Q: A phenylalanine flanked by acidic residues sits at the end of a helix in this site. Which protein is it, and what is the binder?

A: The target is a DUF4287 domain-containing protein from the Bacteroidota/Chlorobiota group, and the binder is a nanobody. All structures and binding effects here come from computation, not measurement.

Q: These are the starting sequences, each numbered sequentially rather than by an antibody scheme.

Target: MSFQAYLDNIKAKTGKTPEDFQKLAEAKGLLEKGALKPTTKAGDIVQWLKEDFELGHGHAMAIYAWFKGKRE

Nanobody: EVQLVESGGGLVQPGGSLRLSCAASGFTISRYDFAWFRQAPGKEREGVSGIEVSSGTTYYADSVKGRFTISSDNAKNTVYLQMNSLRPEDTAVYYCARRVNGPYGWGIELYVSYWGKGTLVTVSS

Backbone model:
Amino acid sequence: MSFQAYLDNIKAKTGKTPEDFQKLAEAKGLLEKGALKPTTKAGDIVQWLKEDFELGHGHAMAIYAWFKGKRE
Amino acid sequence: EVQLVESGGGLVQPGGSLRLSCAASGFTISRYDFAWFRQAPGKEREGVSGIEVSSGTTYYADSVKGRFTISSDNAKNTVYLQMNSLRPEDTAVYYCARRVNGPYGWGIELYVSYWGKGTLVTVSS
């Protein structure tokens, strides 16, 4: 599944863009000024997205990759 | 799979009452927070009321304070909105919404994790 396909599926399920998840992650203290805090691990993002949005591991990792700068 | 199904909407005269129900399935409501939103024709969707199910804390938009009461029933896995003293300006589609955890704005759509399909309330003489 392509990166864009993961993002499309996430949008279809949650109604949210990666930018929306970035705002949410900043509100939760996982990101600061658009970047992952040094203390934020991939597992933290995955657990958060599973708990709040019932996203599977692959979809949650796509959002994590977006936070690390992936766009394609 | 998470679902929220609203019911109880309908046509009512000004001054009347309705009780909306939001039946949850695929999860138990006791650890989650909820809000009711509404969208009148041609307007942006707005928060109406919120509840933190675990604590029982409730929130209301100024326009509905004293007239609307949000509540929950863990045994029925359902969130309610009791609407009294209804006015024509309350006419809208009402949506149940599960919120993400945290001390965030109760009536802000960014913090909604799941939406119901909505139920229409029409207040008209």
């Amino acid at each position: 599944m392509s990166f864009q396909a993961y993002l499309d599926n996430i949008k279809a399920k949650t109604g949210k863009t990666p930018e929306d998840f970035q705002k949410l992650a900043e509100a939760k203290g996982l990101l600061e000024k658009g970047a992952l805090k040094p203390t934020t691990k991939a597992g933290d993002i995955v657990q958060w997205l599973k708990e709040d949005f019932e996203l599977g591991h692959g979809h949650a990792m796509a959002i994590y990759a977006w936070f690390k700068g992936k766009r394609e | 799979e998470v679902q929220l199904v609203e019911s109880g909407g309908g046509l009512v005269q000004p001054g009347g009452s309705l009780r909306l129900s939001c039946a949850a399935s695929g999860f138990t409501i006791s650890r989650y927070d909820f809000a009711w939103f509404r969208q009148a024709p041609g307007k942006e969707r707005e928060g109406v009321s919120g509840i933190e199910v675990s604590s029982g804390t409730t929130y209301y938009a100024d326009s509905v304070k004293g007239r609307f009461t949000i509540s929950s029933d863990n045994a029925k896995n359902t969130v309610y909105l009791q609407m009294n003293s209804l006015r024509p300006e309350d006419t809208a589609v009402y949506y149940c919404a599960r919120r993400v955890n945290g001390p965030y704005g109760w009536g802000i759509e960014l913090y909604v994790s799941y939406w119901g399909k909505g139920t229409l309330v029409t207040v008209s003489s």

What does the first step, Ser113Ala in the nanobody's CDR3 loop, do?

A: Ser113 rests against the target's Phe53. The swap is predicted to improve binding and joins the running best. Alanine keeps the contact, and its methyl group probably suits the aromatic ring better than a polar hydroxyl does.

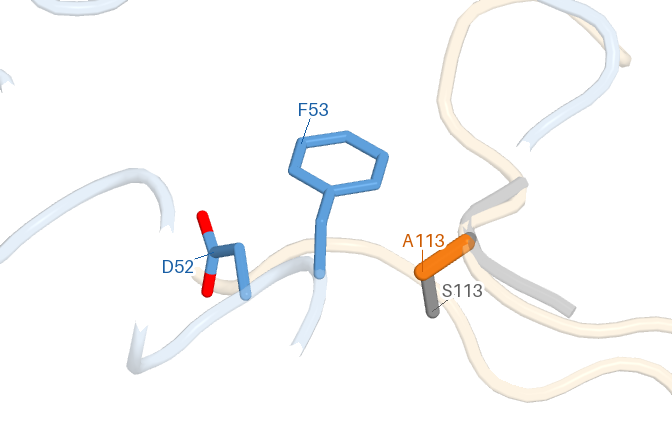
Ser113Ala beside target Asp52 and Phe53, with the old side chain gray, the new one orange and the target's residues blue. Only one of the repeated predictions is pictured each time, with dashes for its possible hydrogen bonds; some don't hold up in repeat predictions, and the text doesn't count them.

Q: What about Tyr114Leu, next door?

A: Tyr114 lies against the target's Phe53 and Glu54, hydrogen bonding to the Phe53 backbone and to Glu54. The variant underperforms the running best in silico. Leucine makes no lasting contact, probably because it lacks tyrosine's reach and hydroxyl.

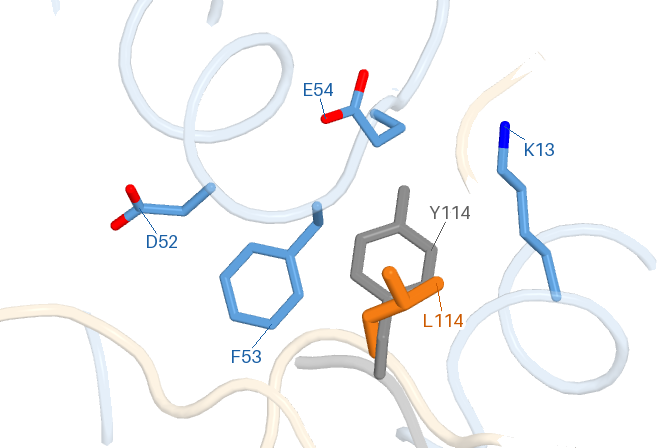
Tyr114Leu with target Lys13, Asp52, Phe53 and Glu54.

Q: And Leu110Val, also in CDR3?

A: Leu110 nestles against the target's Asp20, Lys23 and Leu24, while its backbone hydrogen bonds to Lys16. The swap is computed to be strongly unfavorable. Valine keeps everything but the Leu24 contact, suggesting it is too short to fill the spot. A new bond from the nanobody's Asn101 backbone to target Lys28 does not compensate.

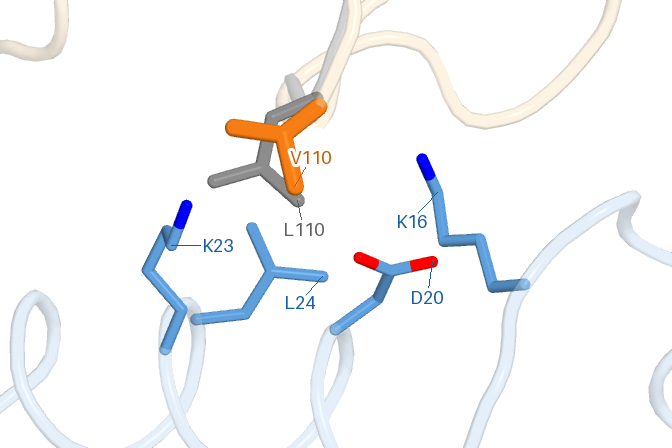
Leu110Val with target Lys16, Asp20, Lys23 and Leu24.

Q: How does Leu110Tyr fare?

A: It puts a ring where leucine meets the target's Asp20, Lys23 and Leu24, and is predicted to impair binding severely. No reliable bound arrangement emerges, so the contacts cannot be read, but the ring may be too bulky.

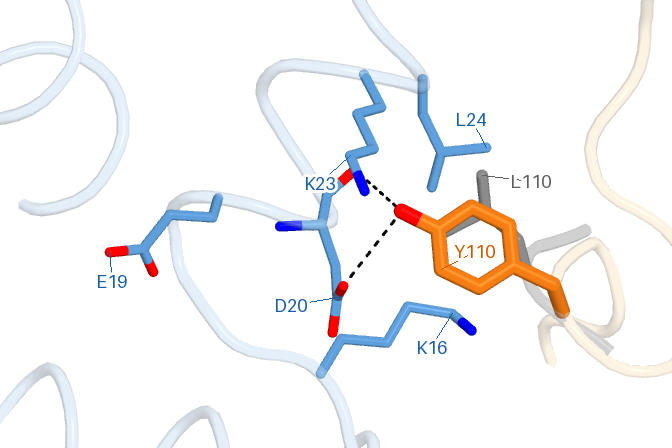
Leu110Tyr with target Lys16, Glu19, Asp20, Lys23 and Leu24.

Q: What happens with Tyr32Val, in CDR1?

A: Tyr32 only grazes the target's Glu51 and Glu54. The swap is computed to be unfavorable. Valine has no stable contact, and CDR3 suffers too: Arg98 loses its hydrogen bond to the target's Asp52 backbone and its salt bridge with Glu54, and Tyr104 stops leaning on target Ala27. The Tyr32 ring may help hold CDR3 in place.

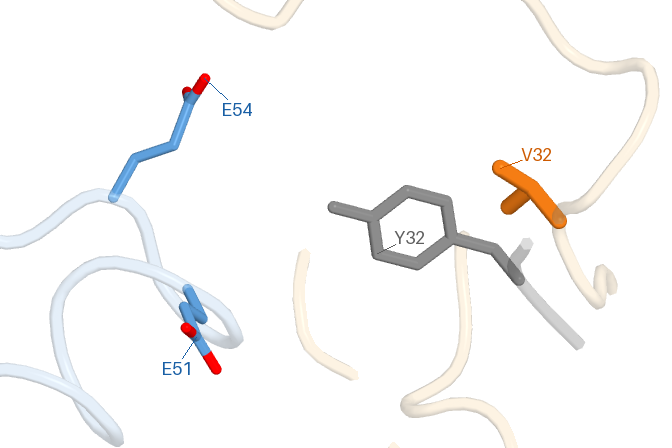
Tyr32Val with target Glu51 and Glu54.

Q: And Thr57Asp, in CDR2?

A: Thr57 has no consistent contact with the target. The variant underperforms in silico. Aspartate makes none either, so the contacts leave this result unexplained.

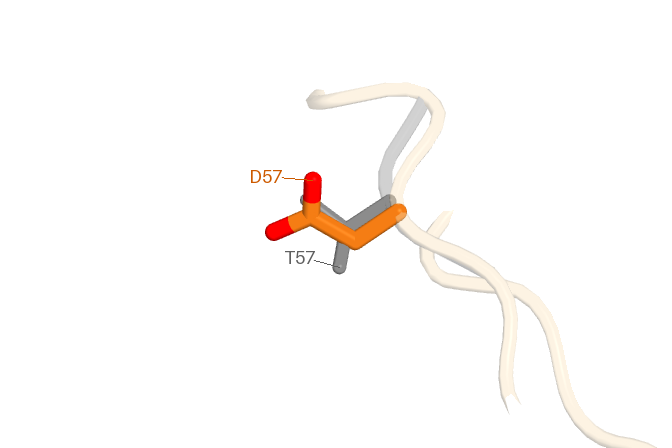
Thr57Asp, with no target residue close enough to be drawn.

Q: What does Ala113His do?

A: It replaces the methyl that touches the target's Phe53, and is predicted to impair binding greatly. The complex has no dependable pose. Since serine and alanine both fit, there is probably room only for a small side chain.

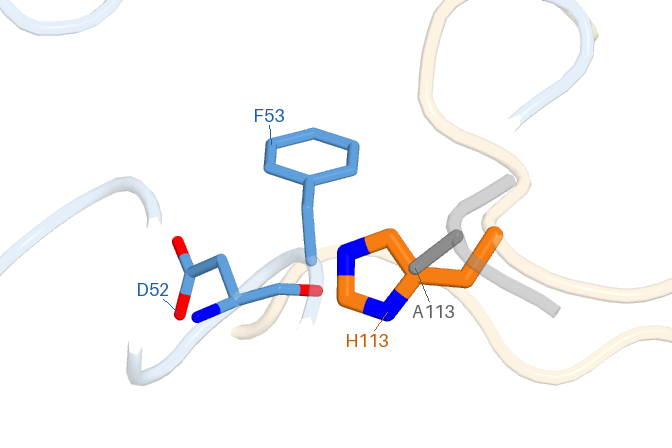
Ala113His with target Asp52 and Phe53.

Q: How about Leu110Trp?

A: The largest side chain takes leucine's place against the target's Asp20, Lys23 and Leu24. This underperforms the running best by a wide margin in silico. As with tyrosine, the binder's placement is uncertain, which is consistent with crowding.

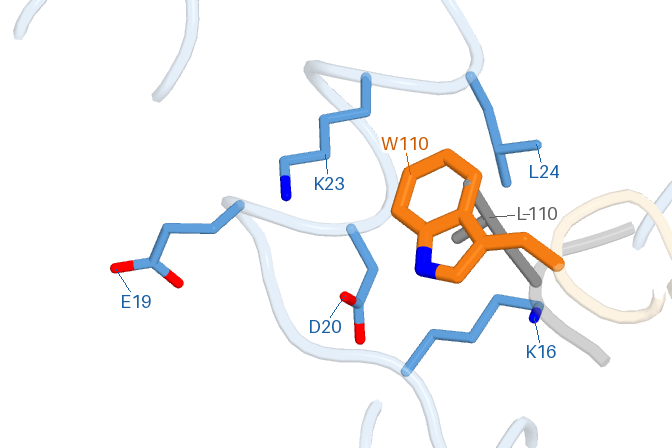
Leu110Trp with target Lys16, Glu19, Asp20, Lys23 and Leu24.

Q: What comes of Tyr111Thr?

A: Tyr111, in CDR3, lies on the target's Leu24. The swap is computed to be about neutral and is not kept. Threonine just brushes Leu24, and the nanobody's Tyr114 loses its packing on target Phe53. However, the nanobody's Tyr104 now touches Leu24 and hydrogen bonds to its backbone, which may offset the losses.

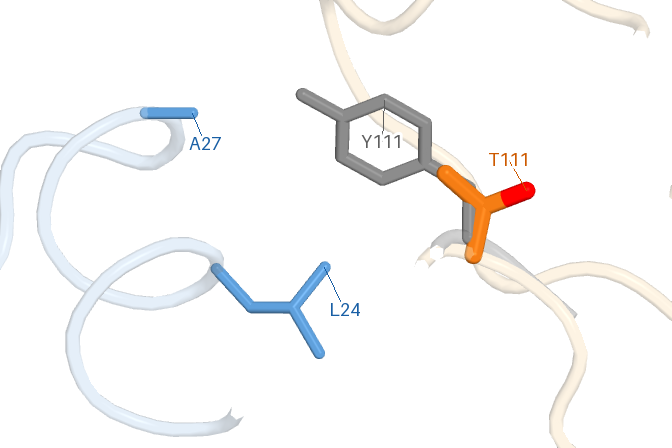
Tyr111Thr with target Leu24 and Ala27.

Q: And Leu110Phe?

A: It trades the leucine on the target's Asp20, Lys23 and Leu24 for a purely hydrophobic ring. The computed effect is highly unfavorable, again without a trustworthy pose. Taken with valine, tyrosine and tryptophan, this suggests that leucine's length and shape matter more than hydrophobicity alone.

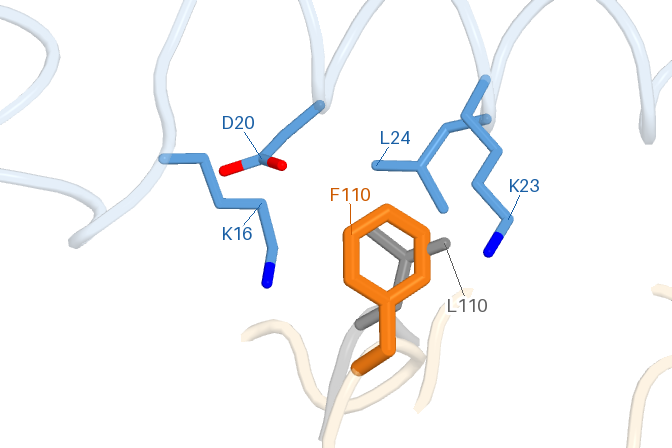
Leu110Phe with target Lys16, Asp20, Lys23 and Leu24.

Q: What does Asp33His do in CDR1?

A: Asp33 makes no sustained contact with the target. The variant outperforms the running best in silico and replaces it. Histidine makes none either, so the contacts offer no reason. Removing a negative charge may help near the target's acidic stretch, but that is conjecture.

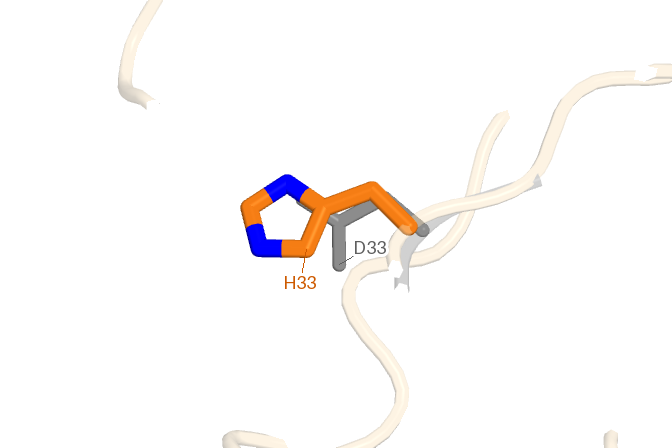
Asp33His, with no target residue close enough to be drawn.

Q: And Gly102Leu, in CDR3?

A: Gly102 has no side chain and no steady hold on the target. The swap is predicted to improve binding greatly and is carried forward. Leucine settles on the target's Ala27 and Lys28, while the nanobody's Tyr104 gives up its packing on Ala27. The nanobody also gains hydrogen bonds, from Tyr32 and Arg98 to the target's Glu51 backbone and from the Asn101 backbone to Lys28. Leucine probably covers alanine's methyl and lysine's hydrocarbon stem, steadying the loop.

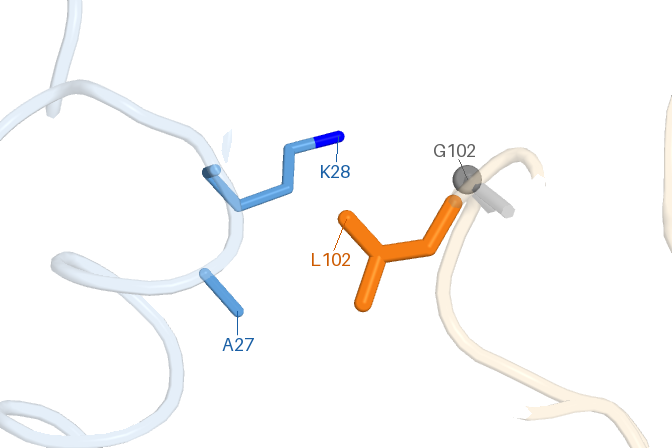
Gly102Leu with target Ala27 and Lys28.

Q: How does Tyr114Lys fare?

A: It puts a positive charge in place of the tyrosine that touches and hydrogen bonds to the target's Phe53 and Glu54. The swap is computed to be very unfavorable. Lysine finds no lasting partner despite the nearby glutamate, and the nanobody's Val100 and Asn101 lose their contacts with target Asp52. As with leucine, the likely cost is losing a ring and hydroxyl that work together.

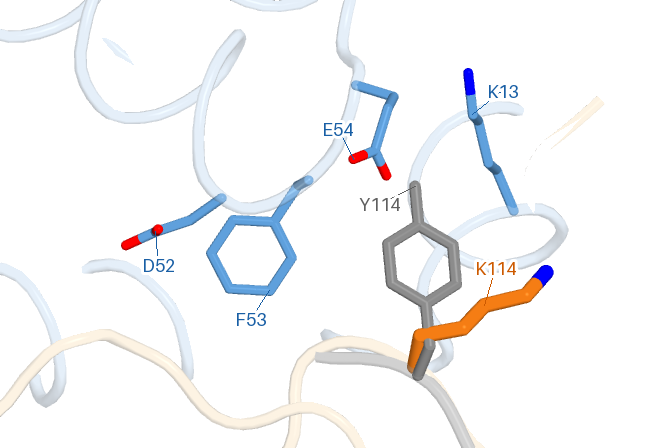
Tyr114Lys with target Lys13, Asp52, Phe53 and Glu54.

Q: What about Leu102Glu?

A: Leu102 covers the target's Ala27 and Lys28. The swap is predicted to impair binding sharply. Glutamate touches Lys28 and forms a salt bridge with it, but leaves Ala27, and the hydrogen bonds gained with leucine disappear. An exposed charge pair seems a poor substitute for nonpolar packing.

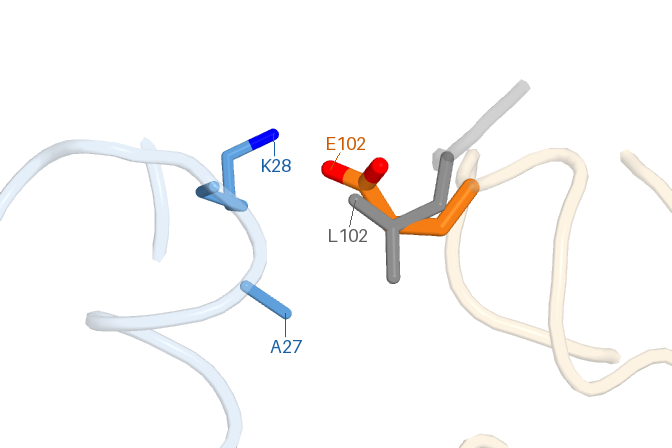
Leu102Glu with target Ala27 and Lys28.

Q: And Leu102Asp?

A: A shorter acid replaces the leucine on the target's Ala27 and Lys28. In silico, it heavily underperforms the running best. Aspartate holds no steady contact, and hydrogen bonds are lost from the nanobody's Arg98, Asn101 and Tyr104 to the target's Glu51, Lys28 and Ala27, respectively. This again suggests the loop relies on a hydrophobic anchor.

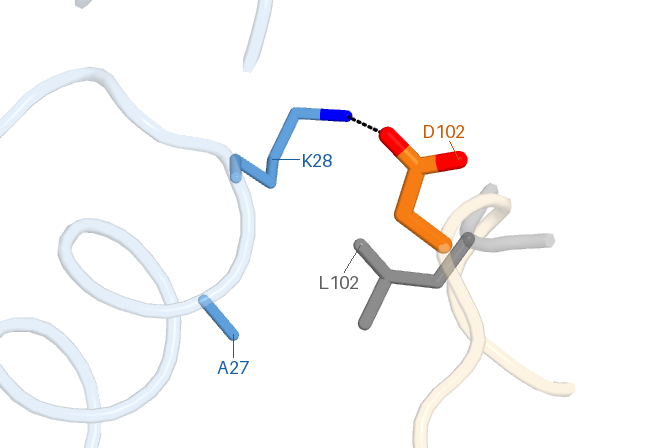
Leu102Asp with target Ala27 and Lys28.

Q: What does Arg31Lys do in CDR1?

A: Arg31 does not engage the target consistently. Predicted binding is essentially unchanged, and the running best stands. Lysine keeps the charge and also makes no stable contact, which probably explains the tie.

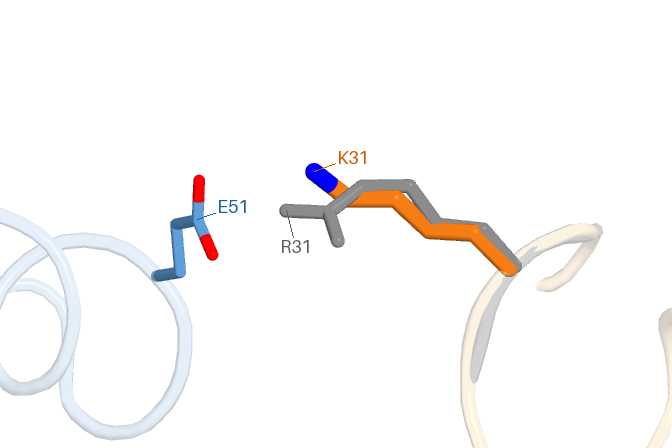
Arg31Lys with target Glu51.

Q: Which design is best overall?

A: The one carrying Ser113Ala, Asp33His and Gly102Leu. It far outperforms the start in silico, and its interface is predicted with confidence.

Final nanobody: EVQLVESGGGLVQPGGSLRLSCAASGFTISRYHFAWFRQAPGKEREGVSGIEVSSGTTYYADSVKGRFTISSDNAKNTVYLQMNSLRPEDTAVYYCARRVNLPYGWGIELYVAYWGKGTLVTVSS

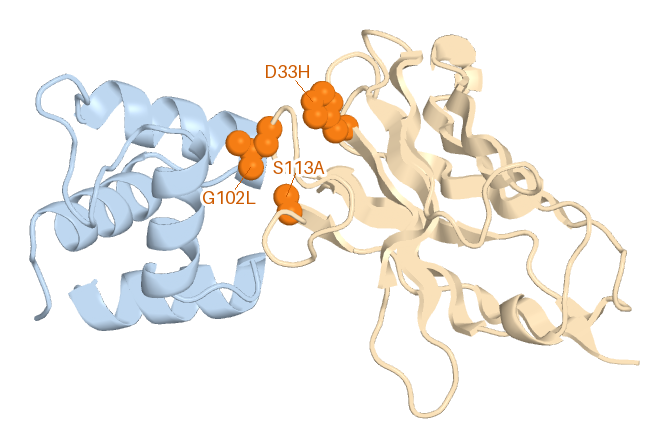
The whole final complex, with the target pale blue, the binder pale orange and the side chains that differ from the start as orange spheres.

Q: So what does this target want from a binder?

A: The predictions favor closely fitted nonpolar side chains, mostly from CDR3, supported by hydrogen bonds. On one target helix, they favor the binder's Leu110 against Asp20, Lys23 and Leu24, and its Leu102 over Ala27 and Lys28. The backbones of binder residues 110 and 112 bond to target Lys16.

Around the target's Phe53, they favor a small nonpolar residue at binder position 113 and tyrosine at 114. The binder's Val100 bridges target Leu24, Asp52 and Phe53, while its Arg98 pairs with Glu54 and bonds to the Glu51 and Asp52 backbones, though neither is varied here. In CDR1, Tyr32 and His33 are preferred. Binder positions 31 and 111 each tolerate the swap tried.

The predictions argue against rings or valine at binder position 110, bulk at 113, acids at 102 or 57, and giving up Tyr32 or Tyr114. At 102 and 114, a charge chosen to complement the target is computed to do far worse than an uncharged side chain that fits.